# Questions about a nanobody interface

The target is a tail protein.

Target sequence: MLMTNKIPKDQLIAVAESFAGVSRFADACYRYYYYHDQASRDYLLSSLAVEFAEYLTKIPTKHHQPIINTALIEISYPQKNLSRSTFCAKERACCMGISRRQYYNLHAGEAIDNIIGNITGIAKVVAGKVREQLGINLKLGY

Starting nanobody binder, numbered sequentially along its chain: EVQLVESGGGVVQPGGSLRLSCVASRISYRLFAAAWYRQTPGNQRDWLATIIGSWFRDYADSVKGRFTVSRDNAKNTVYLQMNSLRPEDTALYYCRDYGKDYWGQGTLVTVSS

Predicted complex (target, then binder):
Amino acid sequence: MLMTNKIPKDQLIAVAESFAGVSRFADACYRYYYYHDQASRDYLLSSLAVEFAEYLTKIPTKHHQPIINTALIEISYPQKNLSRSTFCAKERACCMGISRRQYYNLHAGEAIDNIIGNITGIAKVVAGKVREQLGINLKLGY
Amino acid sequence: EVQLVESGGGVVQPGGSLRLSCVASRISYRLFAAAWYRQTPGNQRDWLATIIGSWFRDYADSVKGRFTVSRDNAKNTVYLQMNSLRPEDTALYYCRDYGKDYWGQGTLVTVSS
């Protein structure tokens, strides 16, 4: 990412923290997506059932943490094409500890896709704001 | 495969209003972090507005005060309300999903006297 090549990581994190005064969840998405921050991963894992409850309402509770964990694992892999999933159904089911048949019966793919999409989308918007704030600060002396 | 579908474009006089809609072609895919862009021939797409969930909205200076982005979660739809339209707002308008970087085909807005 171009902005990370020229600006120290600490400055990027500090600008993201100013945005985090609005949303701790958004900050965690940003830090995990771009920097694989472990504290942010732990926060997301503990908070995702609340933040993404709408995607999990029809899925038995015992599968919620496996779904969230599987989504977080997939996010950590380099993405070659954002319009397609990084992991296939077999890989996701393996990460969840279930059969491929159970994966489809639970509609787990839809839940994982939406969780990844939400985290990725939030991270990208925060990254845009970080870039804007750094550009404004450098230009205006903030 | 998911496609975004924009609608609500048309021809309107200066000072008029239009509301654009954006939905995902697959009902199970939730539009959560979305944006509106527009494009004129020979130019890059210009960012206009971004919405995340119910708690974040942001606008380009060129449309601030005239355009409003909103969402209806029950309909899985993101809207762009465009007021006080000007001839320079004439463009092809696109919806973008940040999560999977989906785009629509666009809806044409023409503002002419």

All structures here are computed, and every effect on binding is judged from those models rather than measured.

## Round 1

True or false: swapping binder alanine 33 to glycine costs some predicted binding?

Result: True, and the loss is large. Ala33, in CDR1, rests against target Gly121. With its methyl group gone, the binder adopts a different pose, in which Gly33 makes a backbone hydrogen bond to target Asn118. The methyl probably helps seat the binder against the target helix. The starting design remains the running best.

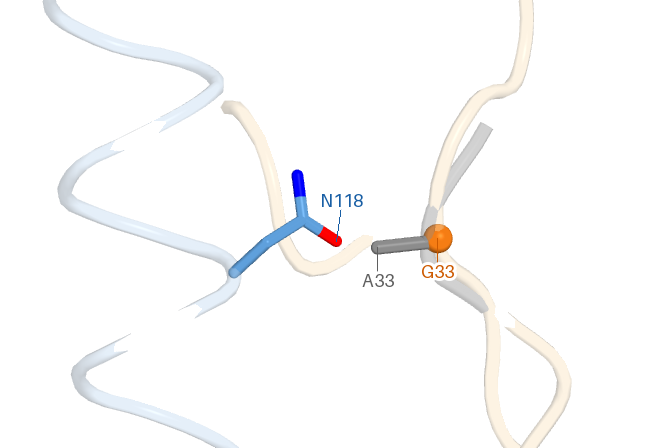
Alanine 33 to glycine near target Asn118, with the old binder laid onto the new pose (old side chain gray, new residue orange, target blue). Each close-up shows one of several predicted models, with close polar atoms joined by dashes; the description keeps to bonds found in a majority of the models.

## Round 2

In your opinion, does swapping binder alanine 33 to glutamine push predicted affinity up or down?

Result: Down, by a lot. The contact with target Gly121 gives way to a complex with no reliable pose. Glutamine is probably too long for so close an approach. Since glycine also fares badly, the site seems to suit a small side chain, and Ala33 stays.

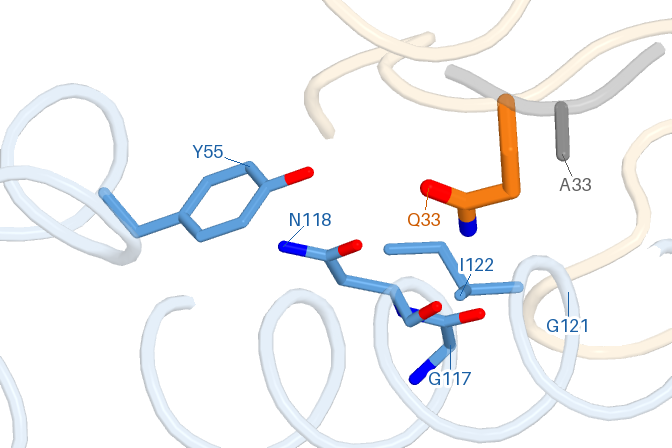
Alanine 33 to glutamine, with target Gly117, Asn118, Gly121 and Ile122.

## Round 3

How does swapping binder tryptophan 55 to methionine alter the modelled interaction?

Result: It is greatly diminished. Trp55, in CDR2, lies against target Ser23 and Ala26, whereas the methionine variant cannot be placed with confidence. Methionine is also hydrophobic, but its flexible chain may be a poor substitute for a broad, rigid ring. We keep Trp55.

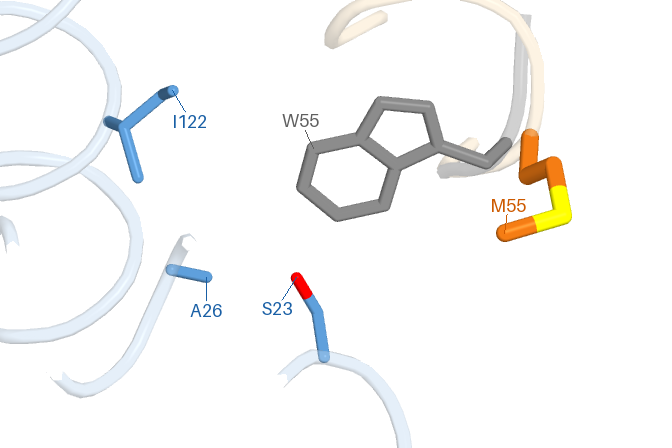
Tryptophan 55 to methionine, laid onto the earlier pose, with target Ser23, Ala26 and Ile122.

## Round 4

True or false: swapping binder arginine 30 to serine weakens predicted binding?

Result: True, severely. Arg30, in CDR1, forms a salt bridge with target Glu54, touches target Tyr55 and Asn114, and makes a backbone hydrogen bond to the latter. The serine variant has no dependable pose, plausibly because it lacks both the charge and the reach. Arg30 stays.

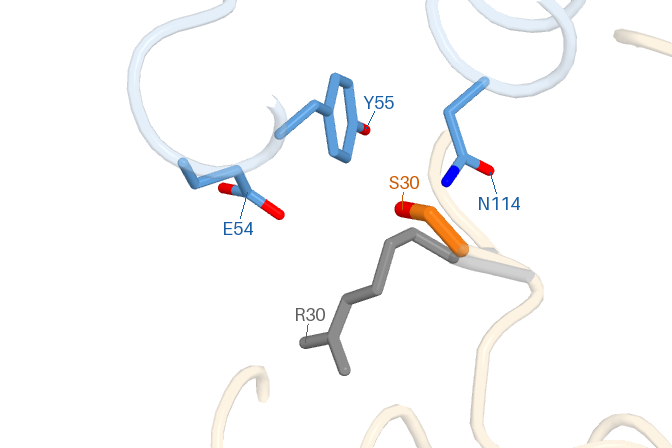
Arginine 30 to serine, laid onto the earlier pose, with target Glu54, Tyr55 and Asn114.

## Round 5

Would you expect swapping binder tyrosine 98 to leucine to raise or lower computed affinity?

Result: It lowers it sharply. Tyr98, in CDR3, covers target Gly121 and Val125 and makes a backbone hydrogen bond to target Lys124. With leucine, no convincing complex emerges. A flat ring may fit this helix face better than a branched chain, and Tyr98 is retained.

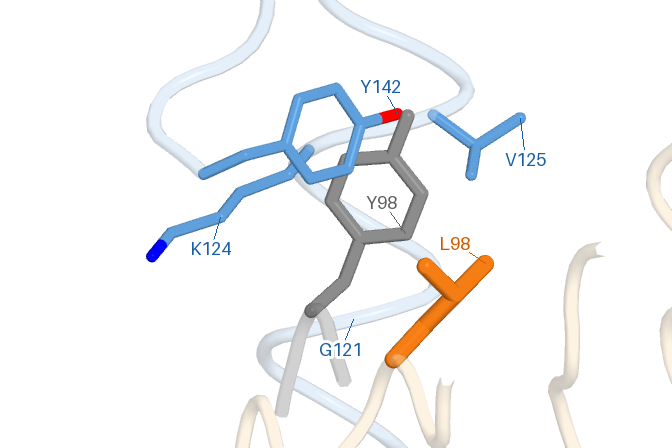
Tyrosine 98 to leucine, with target Gly121, Lys124, Val125 and Tyr142.

## Round 6

What does swapping binder phenylalanine 56 to alanine do to the predicted interaction?

Result: It is much diminished. Phe56, in CDR2, meets target Phe19, and trimming it leaves the binder's placement uncertain. A lone methyl probably cannot bury the nonpolar surface that the ring covers. The swap is dropped.

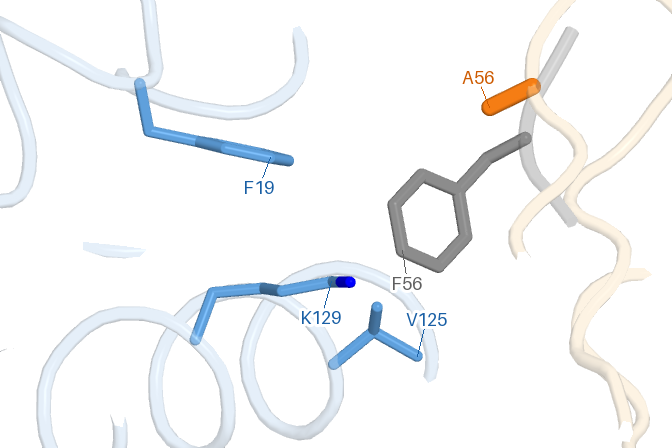
Phenylalanine 56 to alanine, with target Phe19, Val125 and Lys129.

## Round 7

True or false: swapping binder phenylalanine 32 to tyrosine and isoleucine 52 to tryptophan sacrifices modelled binding?

Result: True, a great deal is lost. Phe32, in CDR1, touches target Asn118 and Ile122, while Ile52, in CDR2, touches target Ile122 and Val125. The double variant yields no trustworthy pose. Both side chains grow, so crowding is plausible, but neither swap can be blamed alone. Both are discarded.

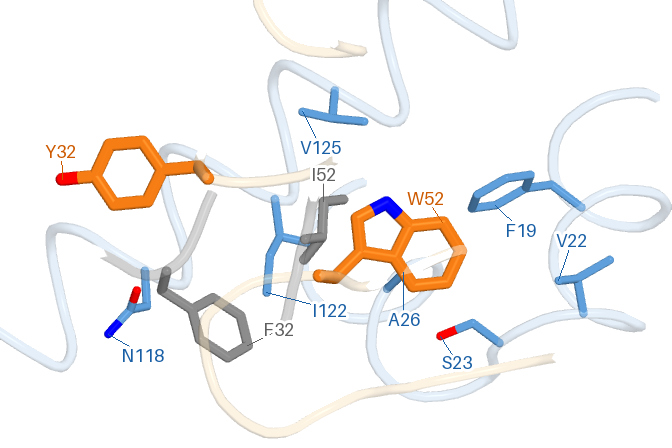
Phenylalanine 32 to tyrosine and isoleucine 52 to tryptophan, with target Phe19, Asn118, Ile122 and Val125.

## Round 8

Which way do you think swapping binder serine 28 to leucine and tyrosine 98 to phenylalanine moves predicted affinity?

Result: Far down. Like serine, Leu28 in CDR1 touches target Glu110 and makes a backbone hydrogen bond to target Asn114. Phe98 keeps tyrosine's contacts and adds target Tyr142, which binder Trp47 and Thr50 now also reach. These contacts do not explain the loss, and the two swaps' effects cannot be separated. Neither is kept.

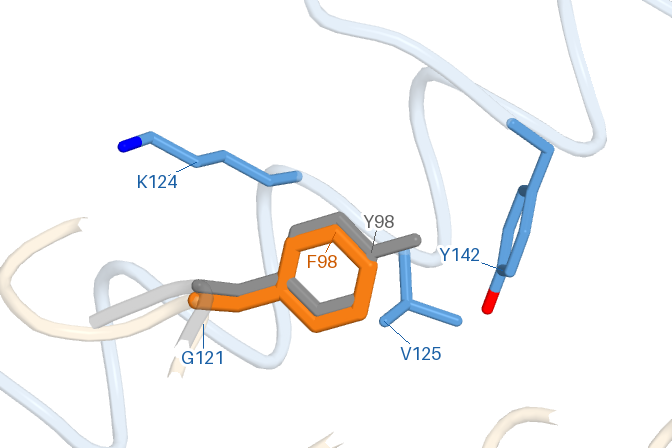
Tyrosine 98 to phenylalanine, with target Gly121, Lys124, Val125 and Tyr142.

## Round 9

How does the computed interaction respond to swapping binder glycine 99 to arginine?

Result: It is heavily diminished. Gly99, in CDR3, only grazes target Gly117, Thr120 and Gly121, and the arginine variant has no well-defined pose. There may be too little room beside the helix, or the loop may need glycine's flexibility. Gly99 stays.

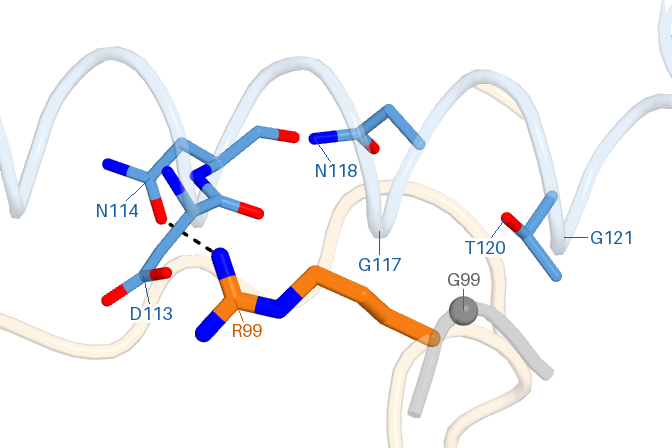
Glycine 99 to arginine, with target Gly117, Asn118, Thr120 and Gly121.

## Round 10

True or false: swapping binder phenylalanine 32 to isoleucine and threonine 50 to methionine reduces expected binding?

Result: True, by a wide margin. Phe32 lies against target Asn118 and Ile122, and Thr50, in CDR2, against target Val125. After the swaps, the binder cannot be reliably positioned. The new shapes may fit poorly along the helix, though either swap could be responsible. The running best is unchanged.

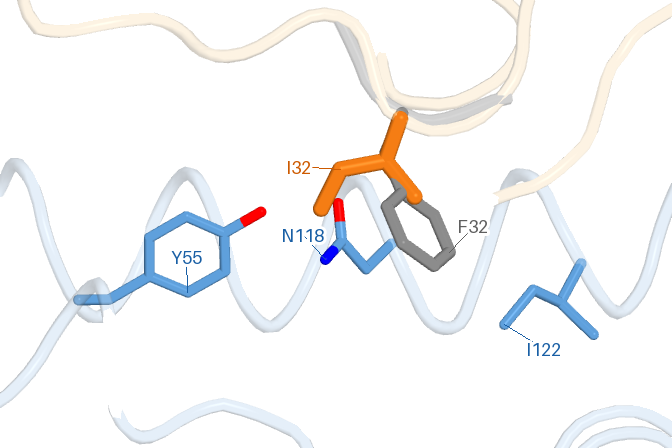
Phenylalanine 32 to isoleucine, laid onto the earlier pose, with target Tyr55, Asn118 and Ile122.

## Round 11

What is your view: does swapping binder serine 28 to aspartate send modelled affinity up or down?

Result: Down, steeply. Ser28 sits against target Glu110 and makes a backbone hydrogen bond to target Asn114, but the aspartate variant finds no credible pose. Repulsion from the negatively charged Glu110 is a likely cause. We keep Ser28.

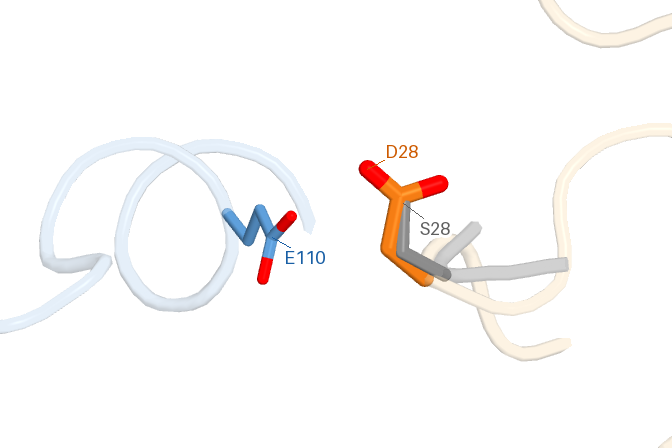
Serine 28 to aspartate, with target Glu110.

## Round 12

How does swapping binder lysine 100 to phenylalanine change the predicted interaction?

Result: It is enhanced. Lys100, in CDR3, forms a salt bridge with target Asp113 but also lies near the positive charge of target Arg92. Phe100 instead rests on target Ile116 and Gly117, while binder Arg26 picks up a salt bridge to Asp113. Covering nonpolar surface and relieving repulsion may both help. This variant becomes the running best.

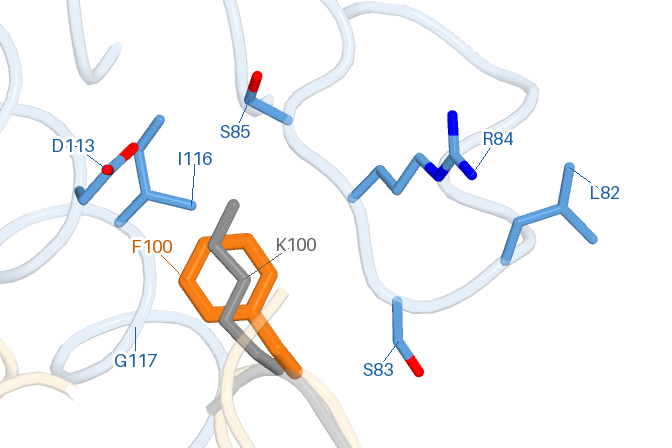
Lysine 100 to phenylalanine, with target Arg84, Asp113, Ile116 and Gly117.

## Round 13

True or false: swapping binder serine 28 to threonine costs the running best some predicted binding?

Result: False; binding is about the same. Thr28 preserves the contact with target Glu110 and the backbone hydrogen bond to target Asn114. The extra methyl seems tolerated without adding much, so the running best keeps serine.

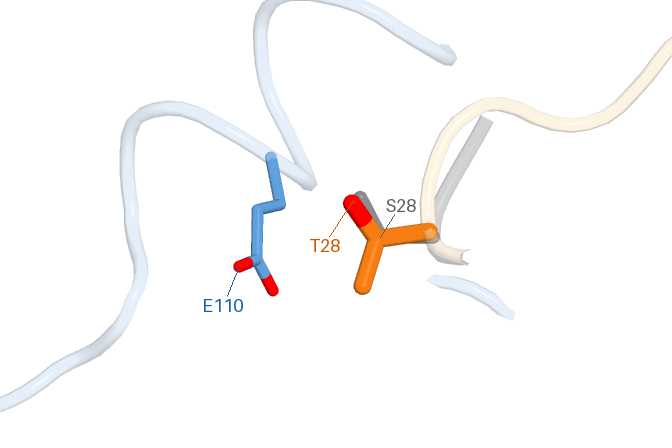
Serine 28 to threonine, with target Glu110.

## Round 14

Would you say swapping binder aspartate 58 to asparagine pushes computed affinity up or down?

Result: Up. Asp58, in CDR2, forms a salt bridge with target Lys129 but sits near the similarly charged target Glu132. Neutral Asn58 instead leans on target Tyr142 and hydrogen-bonds to its backbone. Binder Thr50 also bonds to that backbone, binder Phe56 reaches the same tyrosine, and binder Trp47 meets target Gly141. The amide, which can donate hydrogen bonds, may help settle this end of the target while easing repulsion. Asn58 joins Phe100 in the running best.

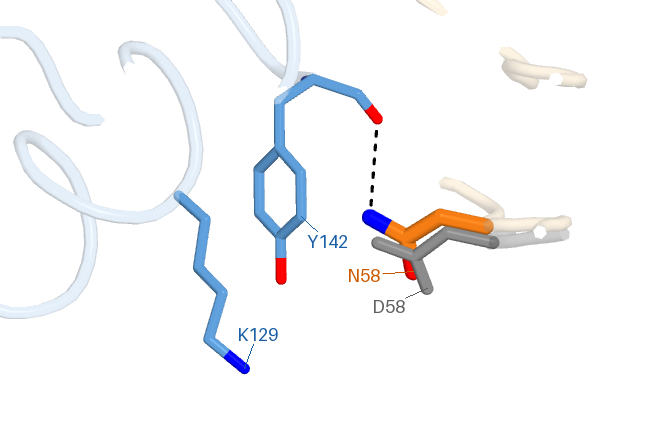
Aspartate 58 to asparagine, with target Lys129 and Tyr142.

## Round 15

What happens to the modelled interaction on swapping binder phenylalanine 32 to asparagine and alanine 34 to valine?

Result: It is enhanced. Where Phe32 presses on target Asn118 and Ile122, Asn32 only brushes them and target Tyr55. Position 34, also in CDR1, has no consistent target contact before or after. Two contacts seen in the starting design return: binder Ile52 with target Ile122, and binder Trp55 with target Ala26. The pair may let CDR2 sit closer, though neither swap can be credited alone. Both are carried forward.

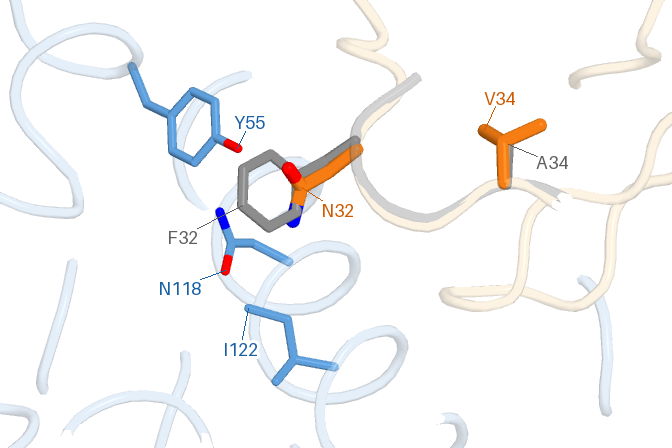
Phenylalanine 32 to asparagine and alanine 34 to valine, with target Tyr55, Asn118 and Ile122.

## What does this target want from a binder?

The best design overall carries Asn32, Val34, Asn58 and Phe100. Its interface is confidently modelled, and its predicted binding is far better than that of the starting design.

Final sequence: EVQLVESGGGVVQPGGSLRLSCVASRISYRLNAVAWYRQTPGNQRDWLATIIGSWFRNYADSVKGRFTVSRDNAKNTVYLQMNSLRPEDTALYYCRDYGFDYWGQGTLVTVSS

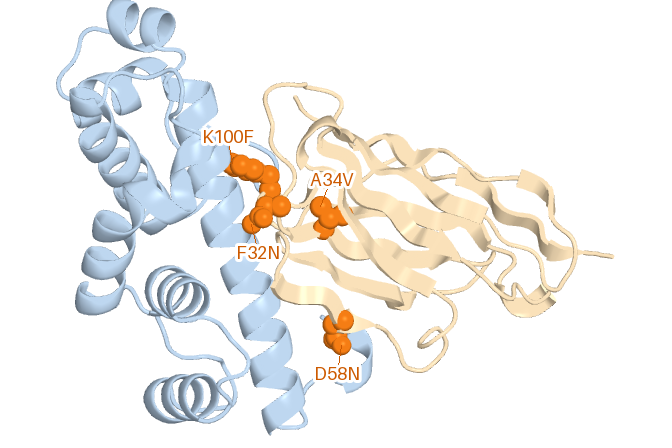
The whole final complex, with the target pale blue, the binder pale orange and the side chains that differ from the start as orange spheres.

The predictions favor a close, largely nonpolar fit along the target helix from Ile116 to Val125. The binder supplies it with small Ala33 and Gly99, hydrophobic Ile52, and aromatic Tyr98 and Phe100. Rings are also favored at binder position 55, against target Ala26, and position 56, which ends up against target Val125 and Tyr142.

Among the binder's polar residues, the models favor Arg30 reaching target Glu54, a small neutral serine or threonine at 28, and Asn58, which joins Thr50 in bonding to the backbone of target Tyr142. Binder Asn32 and Val34 are supported only as a pair.

The predictions argue against long side chains at binder positions 33 and 99, glycine at 33, negative charge at 28, and losing Arg30 or the rings at 55, 56 and 98. Where a salt bridge also brings a like charge close, as at binder positions 58 and 100, they favor a neutral side chain that makes contacts of its own.